# An antibody Fv against a Thermoflexus MoaD/ThiS family protein

An arginine sits at the heart of this site, just where a short helix of the target gives way to a loop. In the starting model, the antibody meets it with both a negative charge and backbone hydrogen bonds. The target is a MoaD/ThiS family protein from Thermoflexus, and the binder is an Fv made of heavy and light variable domains.

Target sequence: MQVTVKLHAILRRYRPAGVQDEGIPVEVPENGTPRDVARALGIPPELIHAVFVNEAQAALDTPLRPGDLVRLFPPVVGGNGR

Starting Fv: VH: EVKLLESGPGLVQPSQTLSLTCTVSGFSLTSYTVSWVRQPPGKGLEWIAAILSSGLTLYNSALKSRLSINRDTSKSQVFLKMNSLQTEDTAIYFCTRDEIGGGPQYWGPGTMVTVSS VL: DIQMTQSPPSLSASLGDKVTITCQASQDIVDDVAWYQQKPGKAPRQLIRYASELELGTPSRFSGSGSGRDFSFSISNVASEDIASYYCLQTYNLLTFGAGTKLEIK

Modelled complex:
């Protein structure tokens, strides 16, 4: 099944080159989770501090549905954030 | 060791279809993006197409109507087709493995394609 | 589509000089810029990504800066091995190379 992903701050580094910021299509298994999204993009789960699904706060293990919008946020990084 | 190797026809005639193959080793096509980049003799680089680890395809907008990129992940091969060749399509064609977010990082040696009657 | 305007098209420098090459994007692309070196008859090599981050093995005399639309690439203490063409690349939406800058040593 396919979900749409938005990566924030330093996590933008895991966006495939050439794909628009607001619409990263990601394939996950049936009953997939934001943890499966992170695996598909190569993001270490330790770098994900907050997860939103369709504008509601969620968790790495929250079950997703086809067409969901998943937003991933990193921890606050001191001093030299981008 | 990451390796990419292009193969193609060398010489083709105008109006024909170009078929190129990139054979990869040292990585899985389901884990990395592969791009095609061309360079006409004595000129600059032009990105032409990519196939992402997901299988999503991206195309240079000016060439999109003539291009098709696909792959066989079990054979570690990426294929590029370009229809309606013209002499302006004469170039060295490179395949690349793109790094996550960073674009082309590993390059094949390139294959020369000459479009001439 | 995003255009990358690269300047100058060619440069002539003496050994030990500092040279600077620029790229301007037609829209804001954050820091999604890479820089490439291509020596004659060779495939390009990525030197910098994310505008300023040196790739492993890139000598520290190479540097990059910029964000938004205006990006710069510099070589300090130019050496004979730096004879090459240099290209910027945007990766924000599709991929677009700049036209290139040919560096020669006089």
């Amino acid at each position: 099944m396919q979900v749409t992903v938005k990566l924030h701050a330093i996590l933008r580094r895991y966006r495939p080159a050439g794909v628009q910021d607001e619409g990263i299509p990601v394939e996950v298994p049936e009953n997939g989770t934001p943890r499966d999204v992170a695996r598909a993009l190569g993001i270490p789960p330790e770098l994900i501090h907050a997860v939103f699904v369709n504008e509601a706060q969620a968790a790495l293990d929250t079950p997703l549905r086809p067409g969901d919008l998943v937003r991933l946020f990193p921890p606050v990084v001191g001093g030299n954030g981008r | 060791e990451v390796k990419l190797l292009e193969s193609g026809p060398g010489l083709v005639q105008p109006s024909q279809t170009l078929s190129l193959t990139c054979t990869v080793s040292g990585f899985s096509l389901t884990s990395y993006t592969v791009s095609w980049v061309r360079q006409p003799p004595g000129k600059g680089l032009e990105w032409i197409a990519a196939i992402l680890s997901s299988g999503l395809t991206l195309y240079n907008s000016a060439l999109k109507s003539r291009l098709s990129i696909n792959r066989d992940t079990s054979k570690s091969q990426v294929f590029l087709k370009m229809n309606s060749l013209q002499t302006e399509d004469t170039a060295i064609y490179f395949c690349t493995r793109d790094e996550i977010g960073g674009g082309p990082q590993y390059w094949g040696p390139g294959t020369m394609v000459t479009v001439s009657s | 589509d995003i255009q990358m305007t690269q300047s100058p098209p060619s440069l002539s420098a003496s050994l030990g000089d500092k040279v600077t090459i620029t790229c301007q994007a037609s829209q804001d692309i954050v820091d999604d810029v890479a820089w490439y070196q291509q020596k004659p008859g060779k495939a390009p090599r990525q030197l910098i990504r994310y505008a300023s981050e040196l790739e492993l093995g890139t000598p520290s005399r190479f540097s990059g800066s910029g964000s938004g639309r205006d990006f710069s690439f510099s070589i300090s203490n130019v050496a004979s091995e730096d004879i090459a063409s240099y290209y910027c690349l945007q990766t924000y939406n599709l991929l677009t190379f700049g036209a290139g800058t040919k560096l020669e040593i006089k």

All structures and binding outcomes here are computational estimates, and none has been measured. Residues are numbered sequentially along each chain, not by an antibody scheme.

The central arginine is target R15. Before it come the helical residues R12, R13 and Y14, and after it the loop runs from P16 to E22. Light D31, D32 and E53 form salt bridges with the arginines, while heavy CDR3 lies by target Y14 and R15. Light CDR3 and heavy CDR2 meet the loop. Each variant makes one substitution in the running best and is compared with it.

## Light CDR3 and heavy CDR2 at the target loop

Light L94G removes the side chain from a CDR3 residue whose backbone hydrogen-bonds to the backbone of target G18. The substitution is predicted to stabilize the complex, and the variant becomes the running best. Glycine keeps the same hydrogen bond, so the contacts do not explain the gain. One possibility is that its greater backbone freedom lets the CDR settle more comfortably against the target.

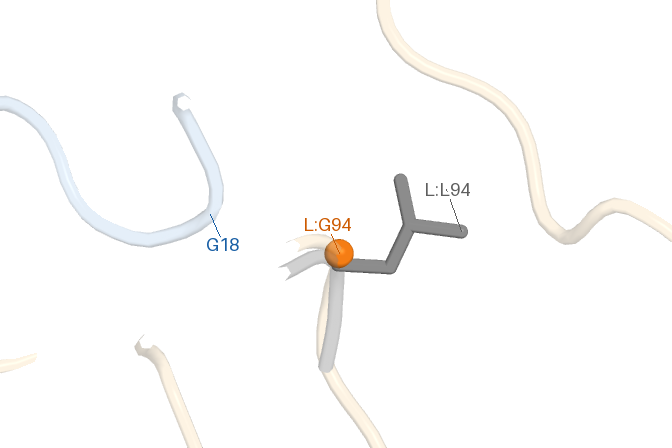
Light L94G beside target G18, with the old side chain in gray, the new one in orange and target residues in blue. Dashes in these pictures mark polar contacts in a single prediction; the discussion ignores those that don't recur across predictions.

Heavy L58F puts an aromatic ring in place of a CDR2 leucine that rests against target G18. This variant is predicted to bind much more weakly. The phenylalanine touches target G18 and V19, but the pose shifts. Heavy G101 gains a backbone hydrogen bond to target R13, and light Y92 engages target R12. Meanwhile, light V30 and D31 lose their contacts with R12, and light D32 loses its salt bridge to R15. The ring seems to fit only at the expense of charge pairs elsewhere.

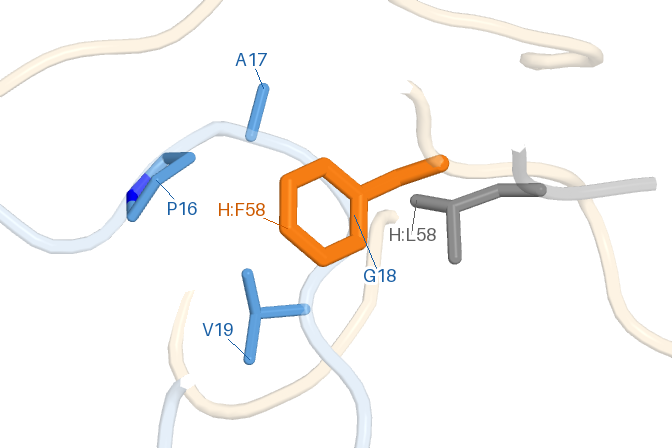
Heavy L58F with target P16, A17, G18 and V19.

Heavy L52S shortens another CDR2 leucine, which lies against target P16 and V19 in the running best. The predicted result is a strongly destabilized complex. Serine makes no lasting contact with the target, although heavy L56 now reaches V19. Proline and valine offer a nonpolar surface, which a small polar side chain probably leaves uncovered.

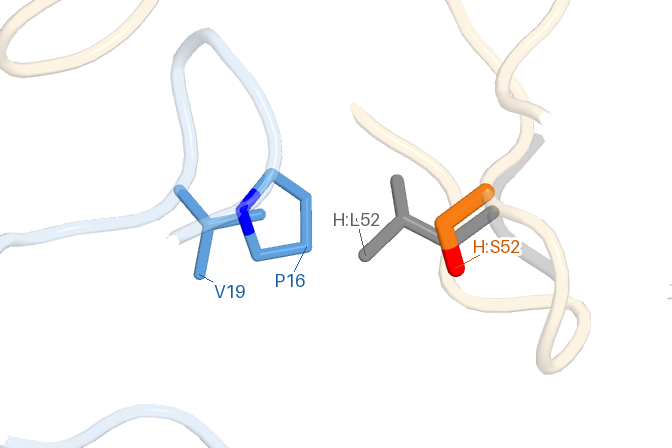
Heavy L52S with target P16 and V19.

## Light CDR1 and CDR2 at the target helix

Light V30Y enlarges a CDR1 residue that sits against target R12. It is predicted to be very harmful. Tyrosine still touches R12, and new contacts appear between heavy I100 and target L41, heavy G101 and target R15, and light L95 and target A17. However, light Y92 loses both its backbone hydrogen bond to R15 and its contact with target D21. The added bulk may disturb the way light CDR3 sits.

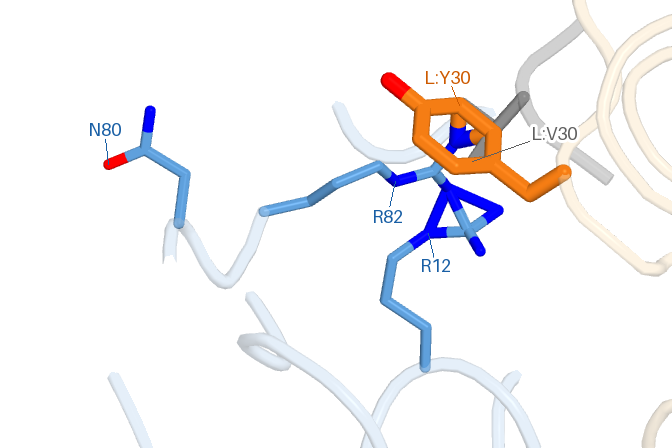
Light V30Y with target R12, N80 and R82.

Light V30I adds just one carbon to the same valine beside target R12. Even so, the complex is predicted to be far less stable. Isoleucine only grazes target R12 and D21, and light Y92 again comes away from D21. Since both larger residues disturb that contact, there appears to be little room here beyond valine.

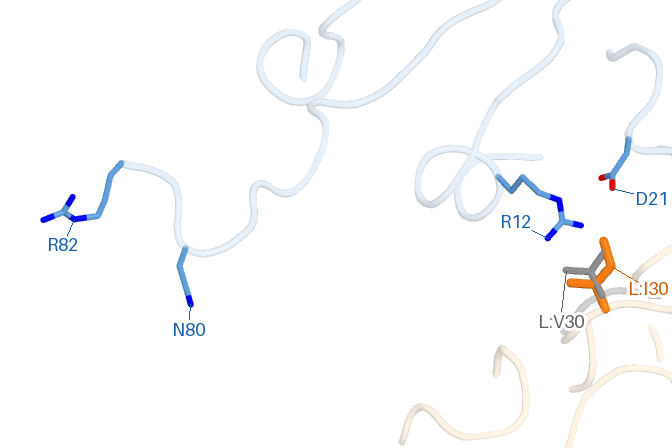
Light V30I with target R12, D21, N80 and R82.

Light Y50S replaces a CDR2 tyrosine that lies along target R13 and hydrogen-bonds to its backbone. Much weaker binding is predicted, and the model finds no reliable placement for the Fv. Serine has a hydroxyl too, but it likely lacks the reach for that bond and offers no flat face for the arginine to rest on.

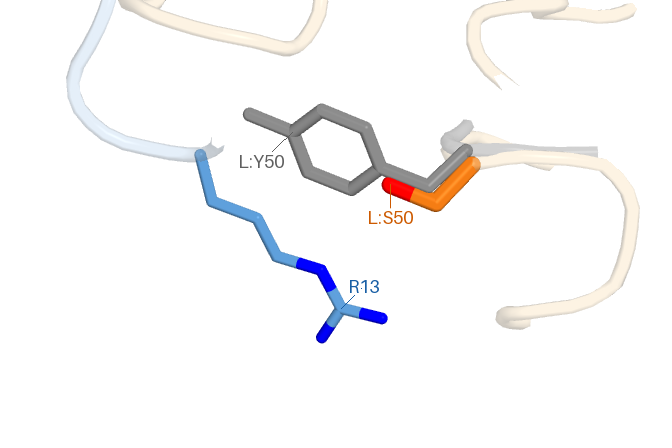
Light Y50S, laid onto the earlier design's pose, with target R13.

## The heavy and light CDR3 loops

Light N93S trims an asparagine in contact with target Q20. The substitution is predicted to be harmless but brings no clear gain, so asparagine stays. Serine gives up Q20 and only brushes target G18, while light L95 settles against target A17. The Q20 contact either contributes little or is offset by the new one.

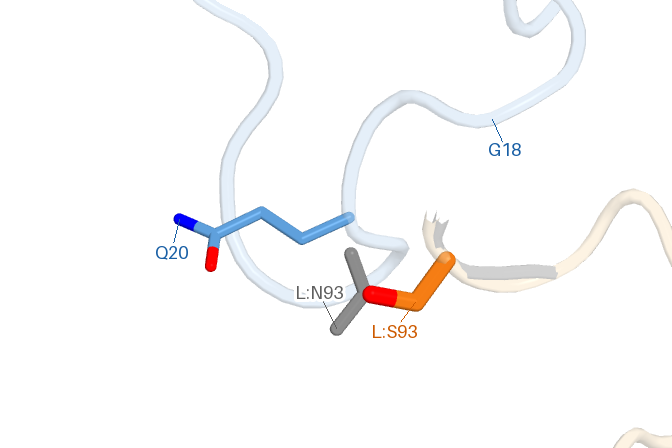
Light N93S with target G18 and Q20.

Heavy G101I adds a branched side chain to a glycine that, in the running best, lightly touches target R13, R15 and A17. This is predicted to destabilize the complex severely, and no dependable binding arrangement emerges. The glycine's light contacts need not mean there is space to fill. Its lack of a side chain may be what lets the CDR pass so close to the target.

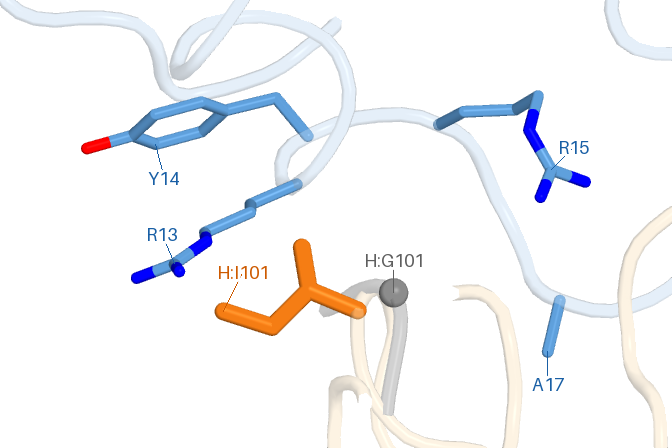
Heavy G101I with target R13, Y14, R15 and A17.

Heavy I100R introduces a positive charge where isoleucine leans on target Y14. Predicted binding is essentially unchanged, and the substitution is not kept. Arginine preserves the Y14 contact, perhaps through the hydrocarbon part of its side chain. Elsewhere, light V30 meets target R82 and light L95 meets target A17, with no net benefit.

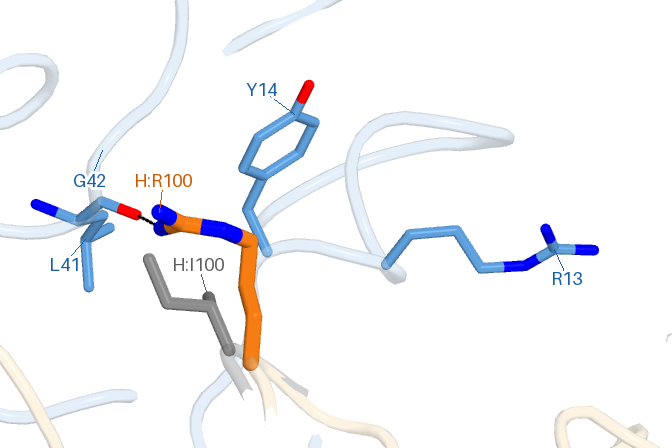
Heavy I100R with target R13, Y14, L41 and G42.

Light Y92Q changes a tyrosine that lies against target D21 and uses its backbone to hydrogen-bond to target R15. The variant is predicted to bind more weakly. Glutamine makes only glancing contacts with target R12, R15 and the stretch from G18 to D21, and light V30 loses its hold on R12. Although the hydrogen bond belongs to the backbone, the rigid ring may help keep that backbone in position.

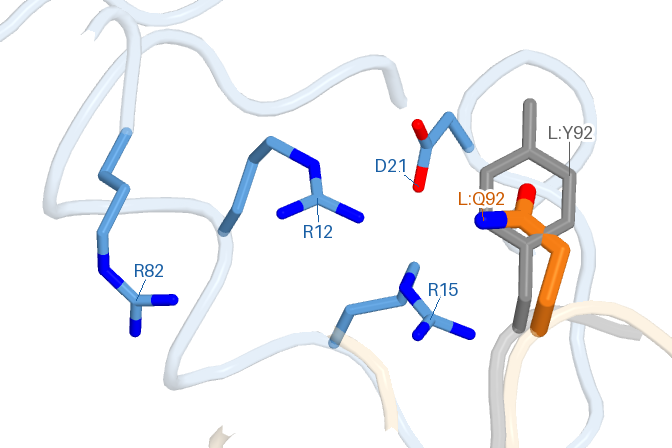
Light Y92Q with target R12, R15, D21 and R82.

Light L95F enlarges a leucine that only skims target A17 and G18. The predicted effect is neutral, and leucine remains in the running best. Phenylalanine makes fuller contact with both residues, but the cost of accommodating a stiff ring may cancel the benefit.

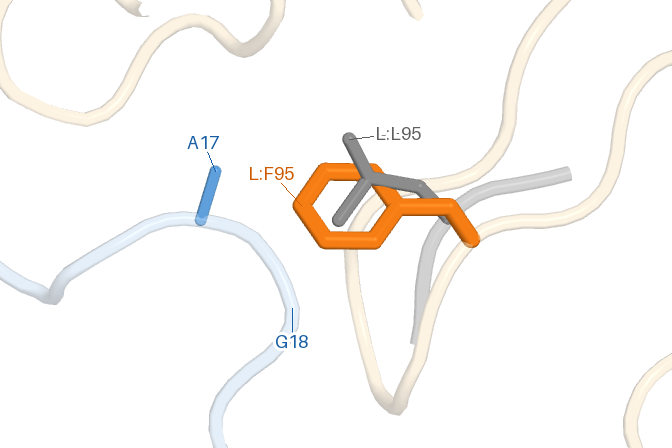
Light L95F with target A17 and G18.

Heavy I100W places a large aromatic residue at the position that contacts target Y14. It is predicted to be harmful. Tryptophan touches target G42 instead of Y14, and light L95 gains contact with target A17. Arginine keeps the Y14 contact and is tolerated, which suggests that staying on Y14 matters more here than being hydrophobic.

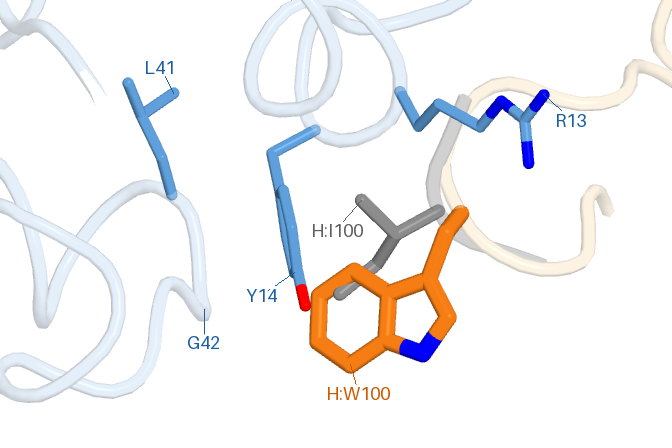
Heavy I100W with target R13, Y14, L41 and G42.

## Around target R15

Light D32E lengthens the CDR1 aspartate that forms salt bridges with target R12 and R15. The charge is the same, yet the complex is predicted to be greatly destabilized, and the Fv has no well-defined position on the target. The extra methylene probably carries the carboxylate past the spot where it can serve both arginines.

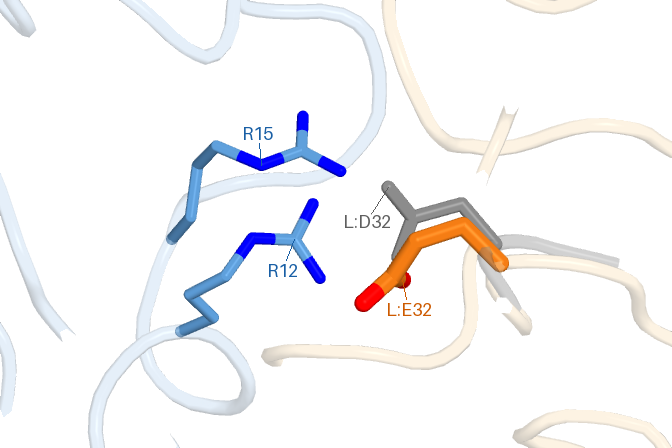
Light D32E, laid onto the earlier design's pose, with target R12 and R15.

Heavy G101V puts a side chain smaller than isoleucine on the glycine near target R13, R15 and A17. The prediction is again for much weaker binding. Valine presses against target R13 and Y14, and heavy I100 loses its contact with Y14. Light D28 forms a salt bridge with target R82, at the end of that chain, and light V30 also touches it, but these do not compensate. Both branched residues likely crowd this spot or restrict the backbone of heavy CDR3.

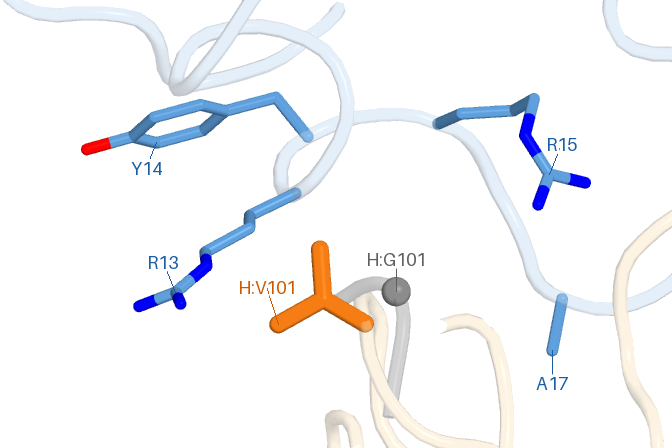
Heavy G101V with target R13, Y14, R15 and A17.

Light D32G removes the carboxylate that pairs with target R12 and R15. This is predicted to be highly harmful, and the model cannot place the Fv with confidence. Taken with the glutamate variant, it suggests that the position needs both a negative charge and the short reach of aspartate.

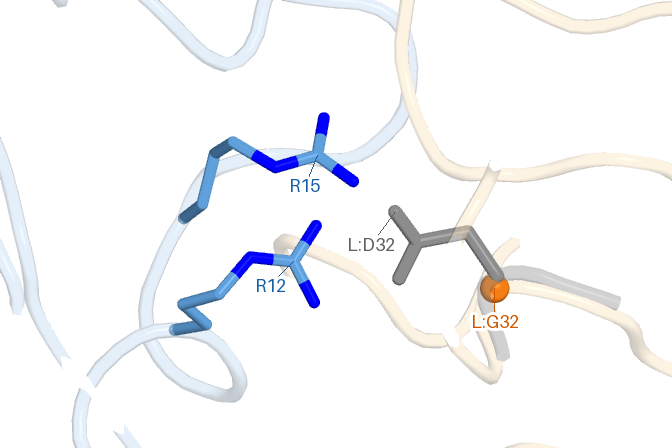
Light D32G, laid onto the earlier design's pose, with target R12 and R15.

## Beside target A17 and G18

Light L95M gives an unbranched side chain to the position where leucine just reaches target A17 and G18. The variant is predicted to bind more tightly and becomes the running best, carrying light G94 with it. Methionine nestles against both target residues. Phenylalanine makes the same contacts without a gain, so the advantage may lie in methionine's flexibility, which lets it follow the loop's surface with little strain.

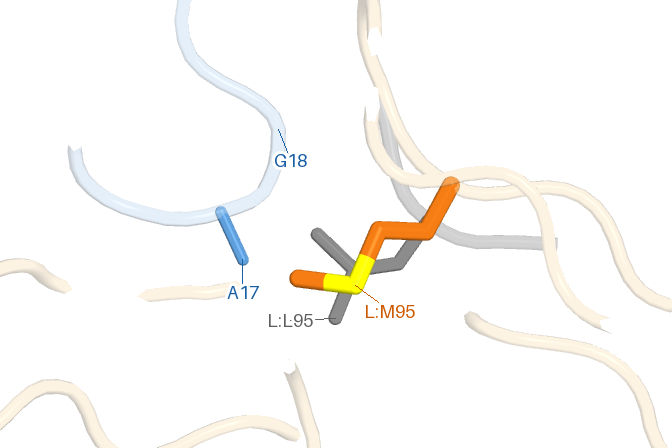
Light L95M with target A17 and G18.

Heavy L58F is now tested in this background, where the leucine contacts target G18 and V19. Once more, it is predicted to destabilize the complex sharply. The ring extends its contacts to target Q20 and P25, and the pose shifts. New hydrogen bonds link heavy Y59 and light N93 to Q20, and light G94 to V19. Light D32 moves away from the like charge of target D21, but it also loses its salt bridge to R15, as light D31 does to R12. The same salt bridges break in both backgrounds, suggesting that extra loop contacts cannot replace them.

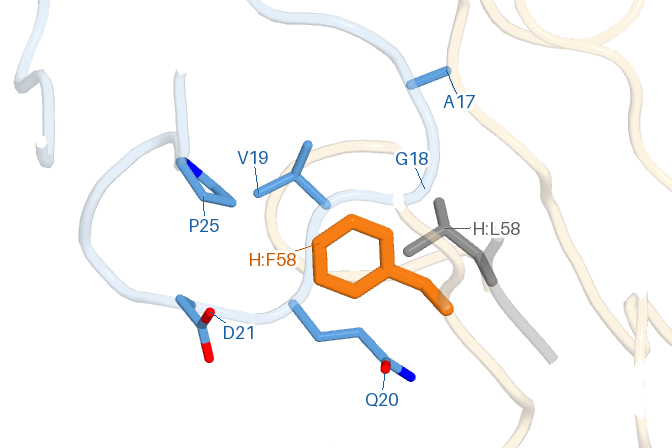
Heavy L58F with target A17, G18, V19, Q20, D21 and P25.

Light M95Y exchanges the methionine lying against target A17 and G18 for tyrosine. Far weaker binding is predicted, with no trustworthy model of the bound Fv. Phenylalanine is tolerated here in place of leucine, so a ring alone is unlikely to be the whole cause. The hydroxyl may make the side chain too long, or sit buried without a hydrogen-bond partner.

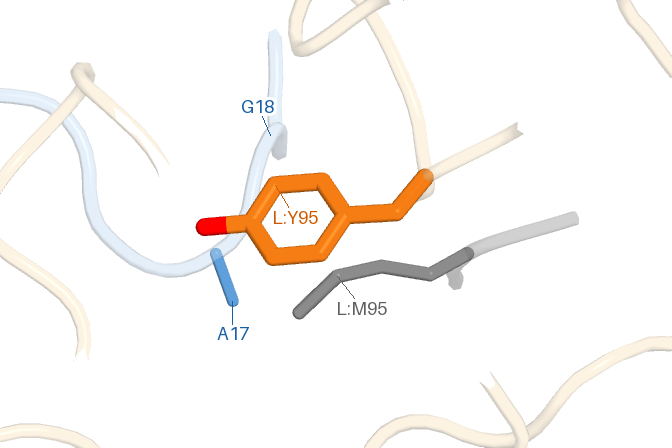
Light M95Y with target A17 and G18.

## The resulting complex

The best design overall carries light L94G and L95M, with the heavy chain unchanged. It is predicted to bind much more tightly than the starting Fv, although confidence in the modelled interface is only moderate.

Final Fv: VH: EVKLLESGPGLVQPSQTLSLTCTVSGFSLTSYTVSWVRQPPGKGLEWIAAILSSGLTLYNSALKSRLSINRDTSKSQVFLKMNSLQTEDTAIYFCTRDEIGGGPQYWGPGTMVTVSS VL: DIQMTQSPPSLSASLGDKVTITCQASQDIVDDVAWYQQKPGKAPRQLIRYASELELGTPSRFSGSGSGRDFSFSISNVASEDIASYYCLQTYNGMTFGAGTKLEIK

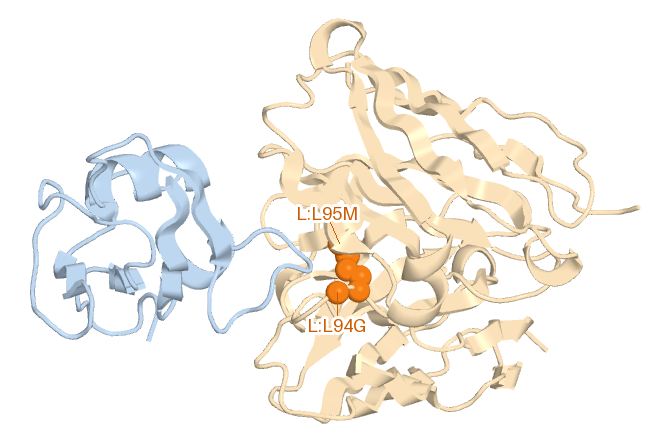
The whole final complex, with the target in pale blue, the Fv in pale orange and the side chains that differ from the start as orange spheres.

## What the target wants from a binder

At the target's arginines, the predictions favor precisely placed acids. Light D32 pairs with target R12 and R15, and neither glutamate nor glycine substitutes for it. Light D31 and E53, which are not varied here, pair with R12 and R13. Around these acids, the preferred residues are a compact valine at light 30, tyrosine at light 50 against target R13, and glycine at heavy 101.

Along the target loop, the predictions favor backbone hydrogen bonds from light CDR3, supported by well-fitted nonpolar side chains. That means tyrosine at light 92, glycine at light 94 and a flexible methionine at light 95, with leucines at heavy 52 and 58 covering target P16, G18 and V19. There is some latitude at light 93, which accepts serine, and at heavy 100, which accepts an arginine that stays on target Y14.

The predictions argue against added bulk at light 30, heavy 58 and heavy 101, and against tryptophan at heavy 100 or tyrosine at light 95. They also disfavor small or flexible polar replacements at heavy 52, light 50 and light 92. New contacts appear to be a poor trade whenever they pull the binder's acids away from target R12 and R15.